Notebook: antibody Fv mutants against an MmoB/DmpM monooxygenase component

The target was the monooxygenase component MmoB/DmpM from Kyrpidia tusciae, a member of a family of small regulatory proteins that serve bacterial multicomponent monooxygenases. The binder was an antibody Fv, a VH paired with a VL. The site posed a mixed chemical problem. Its middle was greasy and aromatic, with Val70, Tyr71, Ile75, Val77, Met84 and Val86. Around this lay polar and charged groups: Gln74 and Gln87, the acids Asp69, Asp88 and Asp89, and Lys105 near one edge. A binder had to fill the greasy part without leaving the polar groups unsatisfied. All structures and outcomes here were computed, not measured: each call on binding is a prediction that rests on a modelled interface. Residues are numbered sequentially along each chain as shown.

Target sequence: MNLKLDSGVLNGCGITMNDSEQARVIAEVMRTKPGVRVSEEPALINIDADRNLVFNMAELSEAMGSDFDVYQFQIEVTAYYGRMVVQDDQVILFANQEEAMKYYKG

Starting VH and VL, the first parent sequence: VH: EVKLVESGGDLVKPGGSLKLSCAASGFTFSFFFMSWVRQTPDKRLEWVATIGNSGKTTYYPDSVKGRFTISRDNAKNTLYLQIDSLKSEDTAIYFCAREVLLEGMQYWGQGTSVTVSS VL: DIVMTQSPATLSVTPGDRVSLSCRASQTINNKVHWYQQKSHESPRLLIKFASELVSGIPSRFSGSGSGSDFTLSINSVEPEDVGVYYCQNYLSLPYTFGGGTKLEIK

Predicted structure:
Amino acid sequence: MNLKLDSGVLNGCGITMNDSEQARVIAEVMRTKPGVRVSEEPALINIDADRNLVFNMAELSEAMGSDFDVYQFQIEVTAYYGRMVVQDDQVILFANQEEAMKYYKG
Amino acid sequence: EVKLVESGGDLVKPGGSLKLSCAASGFTFSFFFMSWVRQTPDKRLEWVATIGNSGKTTYYPDSVKGRFTISRDNAKNTLYLQIDSLKSEDTAIYFCAREVLLEGMQYWGQGTSVTVSS
Amino acid sequence: DIVMTQSPATLSVTPGDRVSLSCRASQTINNKVHWYQQKSHESPRLLIKFASELVSGIPSRFSGSGSGSDFTLSINSVEPEDVGVYYCQNYLSLPYTFGGGTKLEIK
């Protein structure tokens, strides 16, 4: 069950993208991942999970057939919930603040 | 508290080189992208470089690509900008900034001044 | 490159005035615009993220609005300490680009 209640920000994580060719590729790659839910609304694509989401840039680049980096990922995302961690080669969202905090100490 | 301190700005001649440093404290440096933004004498702001958290990825606008090299030493919590083939249009105050993609550049240093003059 | 155009170049006001600063992008950037304040002899300070999200610690008299390519920064009651230059920034894609700034000054 995917609940999008205002008190449930800590009960999940997710992104929203405008419907685009690259967003559709991202959604298709992520749809195959355990625990990942993809839903399509008019002009929007949502990707959600209960604990975390990992967007691997090498995997996405392979699916795209061209280089795809975190800045190109940034273009596609219009909103997110959860705790976001951005690295050279991946973007991770965590539902659990404590897991995310090991990346943001200070 | 997050703190960023730039150094290495100087008066230099066209064609010369300069290396700027940015000392970081108050956060885990190796977890963040870092950027350089300069402010020219007419007060315009220009992004000039970004480096990924591990140092593996770098990004530049066309105006400085090939002359500017951003780097970092995560063991020393220090960001660098090597500026080669200096031009008069490189005259600016250079700020380092901590960047979080999809969030912005919330923390900036105080800047270091570079003047290119013959 | 996305060009950010700010107007007016200078805005002279009396404390207590409500003011609005304009920023236009050369193409749609959705809500991916940030606003900064720079006081004399200081570095830029992030005020507003994503067109309308007020940064923690920024006074509530500041607000942002707009979407697409037209954006506004508002100060509902200007204080003397608000003197400075205000910049909008494209945060959609590289290269990140800034507007030319609006200088806010007290009459």
């Amino acid at each position: 069950m995917n609940l999008k209640l205002d008190s449930g920000v800590l009960n999940g994580c997710g992104i929203t993208m405008n419907d685009s060719e690259q967003a559709r590729v991202i959604a298709e790659v992520m749809r195959t991942k355990p625990g990942v839910r993809v839903s399509e609304e008019p002009a929007l694509i949502n990707i959600d999970a209960d604990r975390n989401l990992v967007f691997n840039m090498a995997e996405l680049s392979e699916a795209m057939g061209s280089d795809f980096d975190v800045y190109q990922f940034q273009i596609e995302v219009t909103a997110y919930y959860g705790r976001m961690v951005v690295q050279d080669d991946q973007v991770i969202l965590f539902a659990n603040q404590e897991e995310a905090m090991k990346y943001y100490k200070g | 508290e997050v703190k960023l301190v730039e150094s290495g700005g100087d008066l230099v001649k066209p064609g010369g080189s300069l290396k700027l440093s940015c000392a970081a404290s108050g956060f885990t440096f190796s977890f963040f992208f870092m950027s350089w933004v300069r402010q020219t004498p007419d007060k315009r702001l220009e992004w000039v470089a970004t480096i990924g958290n591990s140092g593996k990825t770098t990004y530049y606008p066309d105006s400085v690509k090939g002359r500017f090299t951003i780097s970092r030493d995560n063991a020393k919590n220090t960001l660098y900008l090597q500026i080669d083939s200096l031009k008069s249009e490189d005259t600016a105050i250079y700020f380092c900034a901590r960047e979080v993609l999809l969030e912005g550049m919330q923390y900036w240093g105080q800047g270091t001044s570079v003047t290119v003059s013959s | 490159d996305i060009v950010m155009t700010q107007s007016p170049a200078t805005l002279s006001v009396t404390p207590g005035d409500r003011v609005s600063l304009s920023c236009r992008a050369s193409q749609t950037i959705n809500n991916k615009v940030h606003w900064y304040q720079q006081k004399s002899h200081e570095s830029p300070r992030l005020l507003i993220k994503f067109a309308s999200e007020l940064v923690s610690g920024i006074p509530s008299r500041f607000s942002g609005s707009g979407s697409g390519s037209d954006f506004t920064l508002s100060i509902n009651s200007v204080e003397p300490e608000d003197v400075g230059v205000y910049y909008c920034q494209n945060y959609l894609s590289l290269p990140y680009t800034f507007g030319g700034g609006t200088k806010l000054e007290i009459k």

In the starting model, VH supplied most of the contacts. Phe33 and Leu101 covered Val70, Tyr71 and Val86, Leu102 reached Gln74, Val77 and Met84, and the loop around Asn53 and Ser54 met Asp88. VL added Lys32, Tyr91 and the stretch from Leu92 to Tyr96, near Gln74, Ile75 and Tyr71.

1. The first mutation was E99L in VH. Glu99 sits in CDR-H3, where it hydrogen-bonded to target Tyr71. The mutant scored below the parent sequence, which was kept. Leu99 made no steady contact with the target, and the hydrogen bonds from the backbone of VH Leu102 and from VL Tyr96 to Gln74 were lost as well. A likely reason is that leucine cannot replace the hydrogen bond glutamate made to Tyr71.

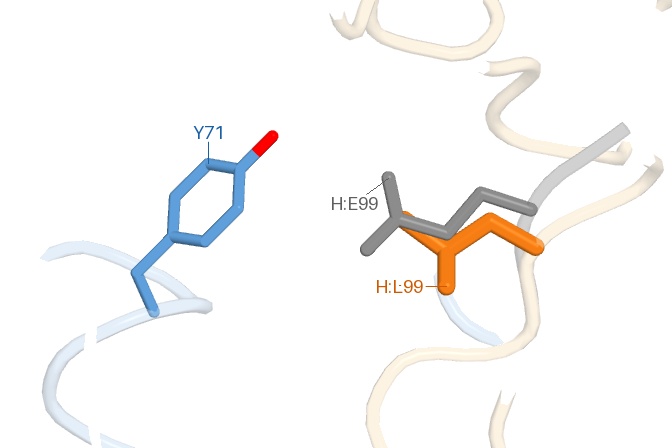
VH E99L in close-up, with the old side chain in gray, the new one in orange and target Tyr71 in blue. Throughout, dashed lines are the polar contacts of just the one model drawn; the text counts only contacts that most of the models share.

2. Next came Y59L in VH. Tyr59, in CDR-H2, lay against target Tyr71. By the model, this mutant was less likely to bind than the parent sequence, which stayed in place. Leu59 still rested on Tyr71, but VH Glu99 lost its hydrogen bond to that same tyrosine. Leucine is smaller than tyrosine and has no ring, so it probably made a poorer partner for an aromatic residue.

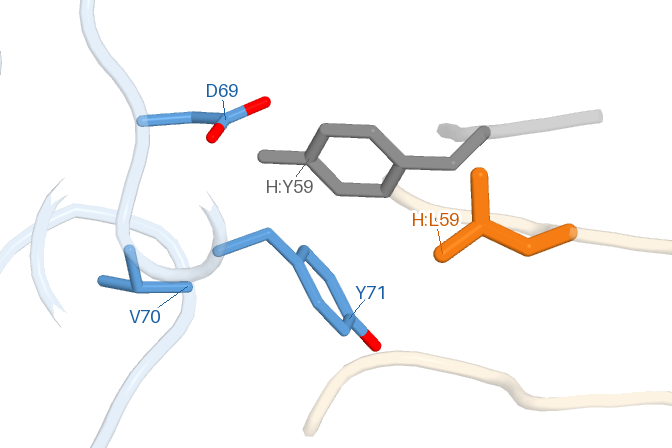
VH Y59L in close-up, with target Asp69, Val70 and Tyr71.

3. This mutant joined T28R to Y59L, both in VH. Thr28, in CDR-H1, came only marginally close to target Lys105, while Tyr59 again started against Tyr71. The pair brought a large predicted loss, and the parent sequence was unchanged. The model did not settle on a reliable pose, so no new contacts could be read. Y59L alone had cost less, which points to T28R for the extra damage; a second positive charge near Lys105 may have been unwelcome.

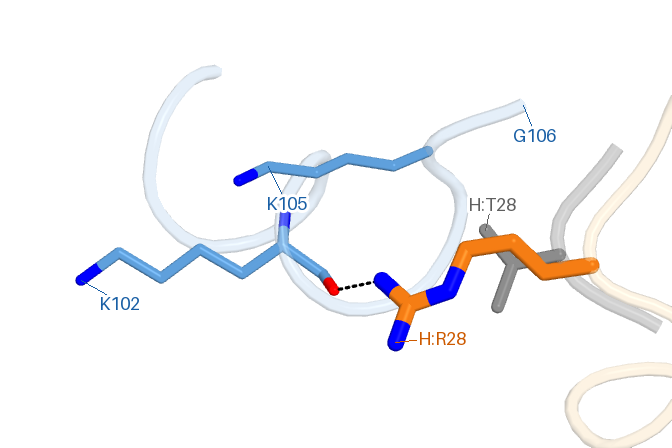
VH T28R in close-up, with target Lys102, Lys105 and Gly106.

4. Here the mutation was V55E in VL. Val55, in CDR-L2, had no steady contact with the target. Predicted affinity was about level with that of the parent sequence, and the mutation was not carried forward. Glu55 made no steady contact either, so a change of charge at this position probably had little at the interface to act on.

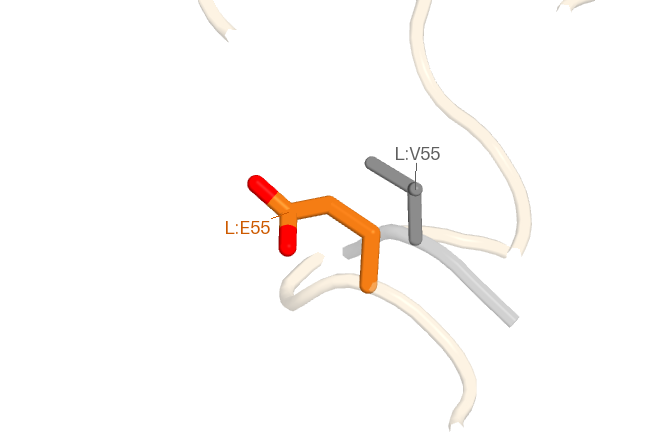
VL V55E in close-up, with no target residue close enough to be drawn.

5. F33M in VH changed the centre of the paratope. Phe33, in CDR-H1, touched Val70, Tyr71, Val86, Gln87 and Asp88 on the target. The mutation was predicted to weaken binding, and the parent sequence stood. Met33 kept Val70 and Tyr71 but no longer reached the other three. Methionine is greasy too, but it lacks the broad, flat ring that presumably let phenylalanine cover so much of this surface.

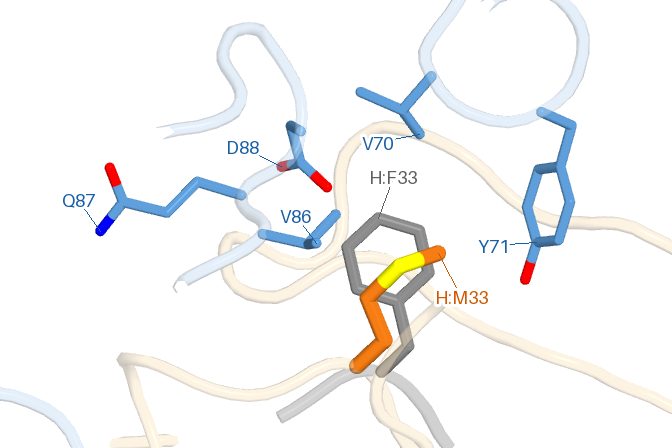
VH F33M in close-up, with target Val70, Tyr71, Val86, Gln87 and Asp88.

6. Two mutations came together, L102N in VH and S93D in VL. Leu102, in CDR-H3, packed against Gln74, Val77 and Met84, and its backbone hydrogen-bonded to Gln74. Ser93, in CDR-L3, touched Ile75. The double mutant scored far below the parent sequence, which was retained. Asn102 found hydrogen bonds to Tyr104 and to the backbone of Met84, but it gave up Gln74 and Val77, and Asp93 hardly met Ile75. Placing polar or charged groups against greasy neighbours is a plausible cause, though the two mutations were not separated.

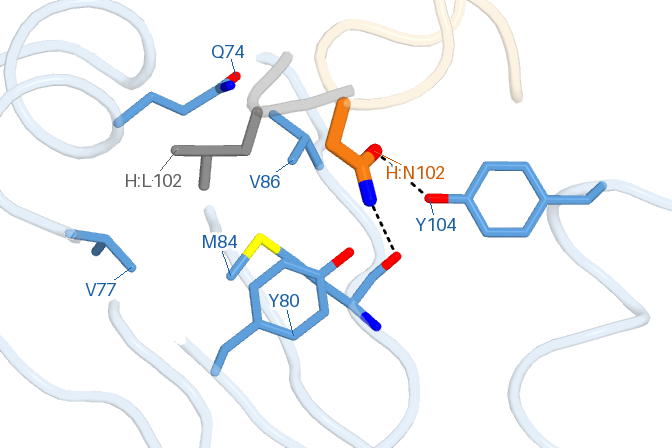
VH L102N in close-up, with target Gln74, Val77, Tyr80, Met84, Val86 and Tyr104.

7. This mutant carried N53A in VH and N30R in VL. Asn53, in CDR-H2, packed on Gln87 and hydrogen-bonded to Asp88 through both its side chain and its backbone. Asn30, in CDR-L1, was only loosely near target Asn18. The pair was predicted to strengthen binding and became the new parent sequence. Ala53 kept the backbone hydrogen bond to Asp88 and nothing more. Arg30 packed on Thr78, and its side chain hydrogen-bonded to the backbone of Ile75 and Val77. The long, polar arginine may have more than repaid what Asn53 gave up, but the mutations were tested only as a pair.

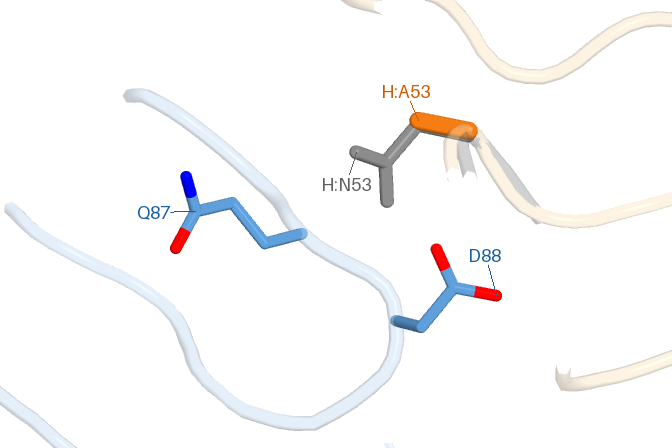
VH N53A in close-up, with target Gln87 and Asp88.

8. F32M and E99I, both in VH, were made on this new parent. Phe32, in CDR-H1, packed on target Tyr104, and Glu99 hydrogen-bonded to Tyr71. A large predicted loss followed, and the parent sequence was not replaced. No trustworthy pose emerged, so the contacts cannot explain the drop. Isoleucine, like the leucine tried earlier at position 99, cannot make glutamate's hydrogen bond, but how much each mutation cost is unknown.

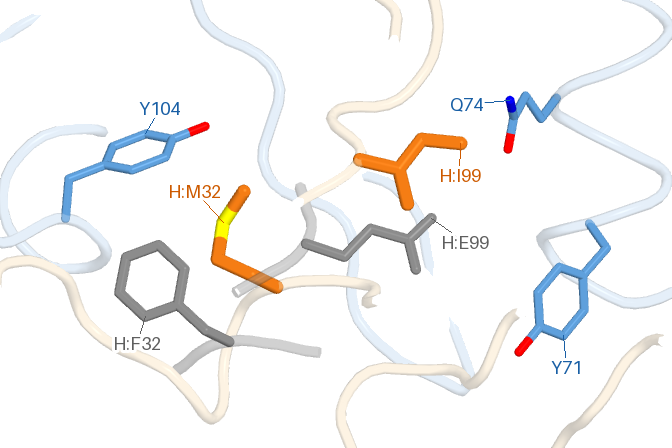
VH F32M and E99I in close-up, with target Tyr71, Gln74 and Tyr104.

9. L102I in VH was a gentler test of Leu102, which still touched Gln74, Val77 and Met84. Predicted affinity was lower than the parent's, and leucine stayed. Ile102 kept the backbone hydrogen bond to Gln74 and its packing on Gln74 and Met84, but contact with Val77 was gone. The two side chains are equally greasy, so the likely difference is shape: isoleucine branches closer to the backbone.

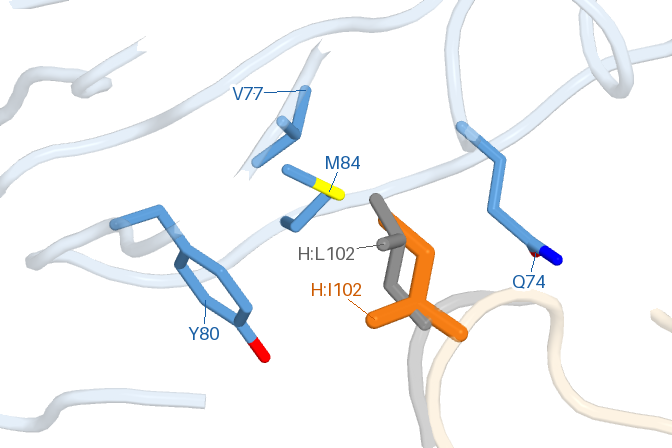
VH L102I in close-up, with target Gln74, Val77, Tyr80 and Met84.

10. Three mutations were combined: F33L in VH, with L92P and S93Y in VL. Phe33 had its wide set of contacts from Val70 to Asp88, Ser93 touched Ile75, and Leu92 was at most grazing Gln74 and Ile75. The mutant was much less likely to bind, by the model, and the parent sequence was kept. Its pose was too uncertain to read. Leucine, like methionine before it, lacks the ring of Phe33, but the proline and tyrosine in CDR-L3 could equally have done the harm.

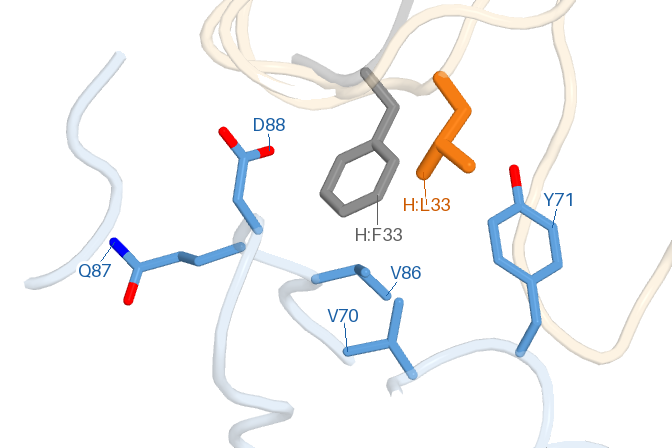
VH F33L in close-up, with target Val70, Tyr71, Val86, Gln87 and Asp88.

11. Another triple mutant held V100E in VH, with N31R and Y96F in VL. Val100 made only marginal contact with Tyr104, and Asn31 had no steady contact. Tyr96, in CDR-L3, packed on Tyr71 and hydrogen-bonded to Gln74. The mutant scored above the parent sequence and replaced it. Phe96 still packed on Tyr71 without the hydrogen bond, while Glu100 and Arg31 touched nothing steadily. VL Lys32 gained hydrogen bonds to the backbone of Gln74 and Ile75, and VH Lys56 lost a salt bridge with Asp89. These contacts do not show which mutation helped.

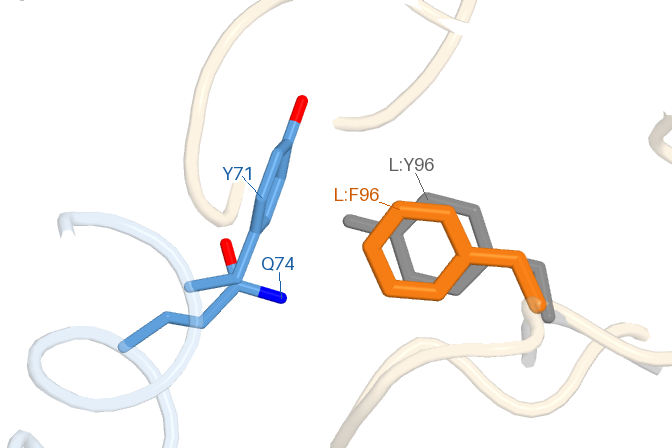
VL Y96F in close-up, with target Tyr71 and Gln74.

12. F32Y and T57I in VH were joined by F96S in VL. In the current parent, Phe32 had no steady contact, Thr57 hydrogen-bonded to and packed on Asp88, and Phe96 packed on Tyr71. The result was a large predicted loss, so the parent sequence remained. Ile57 kept its packing and backbone hydrogen bond but lost the one from the side chain; Ser96 touched nothing steadily, and Tyr32 was no better placed than Phe32. The binder also shifted on the target. Losing a greasy ring beside Tyr71 and a polar group beside Asp88 may both have counted.

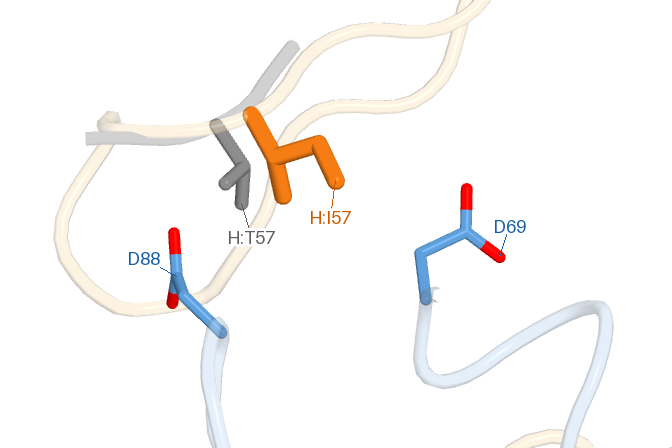
VH T57I in close-up, with target Asp69 and Asp88.

13. T50Y in VH was paired with Y91Q in VL. Thr50, in CDR-H2, packed on Tyr71, while Tyr91, in CDR-L3, packed on Gln74 and hydrogen-bonded to it through its backbone. Predicted affinity was far lower, and neither mutation was kept. With no dependable pose, the cause stays open; one possibility is that tyrosine was too bulky for the place threonine had filled.

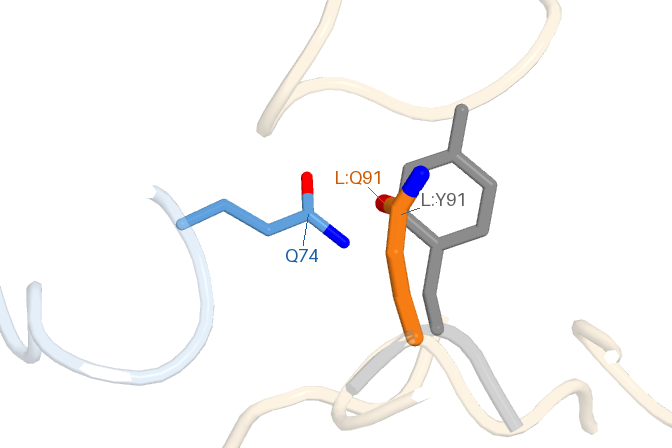
VL Y91Q in close-up, with target Gln74.

14. T50P in VH came with L92F and L94W in VL. Thr50 and Leu94 both packed on Tyr71, and Leu92 packed on Ile75. This mutant too scored far below the parent sequence, which stood. Again the model offered no pose firm enough to interpret. Proline stiffens a backbone and the two new rings are larger than leucine, so a poor fit is plausible, but no single mutation can be blamed.

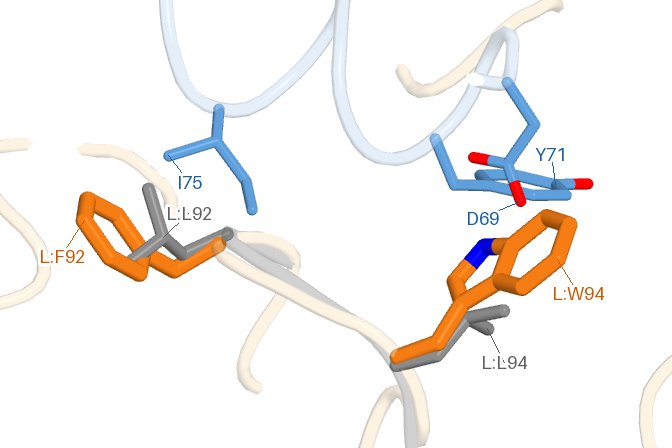
VL L92F and L94W in close-up, the mutant laid onto the parent's pose, with target Asp69, Tyr71 and Ile75.

15. G52K in VH was made alone. Gly52, in CDR-H2, had only slight contact with Asp88. The mutant was more likely to bind, by the model, and became the parent sequence. Lys52 packed on Asp88, its side chain hydrogen-bonded to the backbone of Asp88, and it formed a salt bridge with Asp89. VH Tyr59 also gained a hydrogen bond to Asp69, while Lys56 lost its contacts with Asp88. The likely reason is charge: a lysine was placed beside two acids.

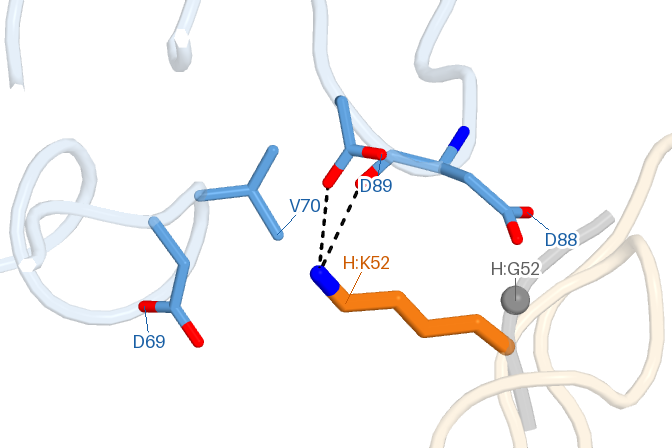
VH G52K in close-up, with target Asp69, Val70, Asp88 and Asp89.

16. A53I, S54H and L101I were combined in VH. The backbones of Ala53 and Ser54 hydrogen-bonded to Asp88, as did the side chain of Ser54, and Leu101, in CDR-H3, packed on Val70, Tyr71, Gln74 and Val86. The triple mutant had a large predicted loss and was set aside. Ile101 touched the same residues as Leu101, and Ile53 and His54 kept their hydrogen bonds while adding packing. However, Lys52 lost its salt bridge with Asp89, and Phe32 lost Tyr104. The bulkier residues in CDR-H2 may have disturbed that loop, though the contacts lost seem few for so large a drop.

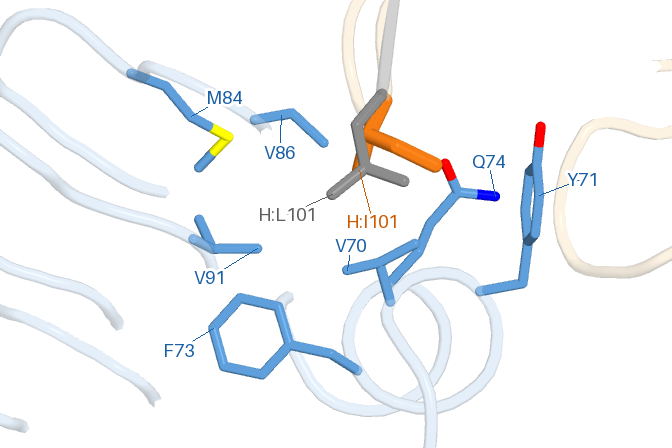
VH L101I in close-up, with target Val70, Tyr71, Phe73, Gln74, Met84, Val86 and Val91.

The best design overall was therefore the G52K mutant. It carried G52K, N53A and V100E in VH, with N30R, N31R and Y96F in VL, and was predicted to bind far better than the starting Fv.

Final VH and VL: VH: EVKLVESGGDLVKPGGSLKLSCAASGFTFSFFFMSWVRQTPDKRLEWVATIKASGKTTYYPDSVKGRFTISRDNAKNTLYLQIDSLKSEDTAIYFCAREELLEGMQYWGQGTSVTVSS VL: DIVMTQSPATLSVTPGDRVSLSCRASQTIRRKVHWYQQKSHESPRLLIKFASELVSGIPSRFSGSGSGSDFTLSINSVEPEDVGVYYCQNYLSLPFTFGGGTKLEIK

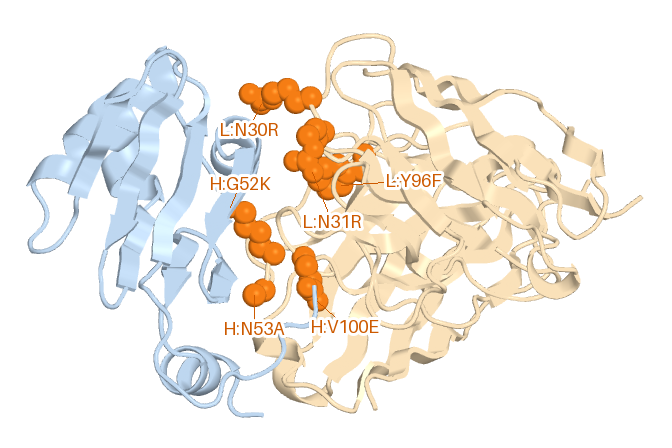
The whole final complex, with the target in pale blue, the binder in pale orange and the side chains that differ from the start as orange spheres.

What did this target want from a binder? The predictions favored a greasy, well-shaped centre. VH Phe33 covered Val70, Tyr71 and Val86, and methionine there was worse. VH Leu102 filled the space by Gln74, Val77 and Met84; isoleucine alone was worse, and asparagine failed in a pair. Tyr71 favored a ring from VH Tyr59, and it seemed content with phenylalanine at VL 96, where serine appeared only in a failed combination. VH Glu99 was best left polar, since leucine cost predicted affinity.

At the acidic edge, a positive side chain suited Asp88 and Asp89, as VH Lys52 showed on its own. VL Arg30 probably helped near Ile75 and Val77, although it was tested only alongside N53A. An added positive charge near Lys105 was best avoided. Changes at VH Thr50 and at VL Tyr91, Leu92, Ser93 and Leu94 appeared only in failed combinations, so caution there is sensible but no single culprit is known. VL position 55 hardly mattered.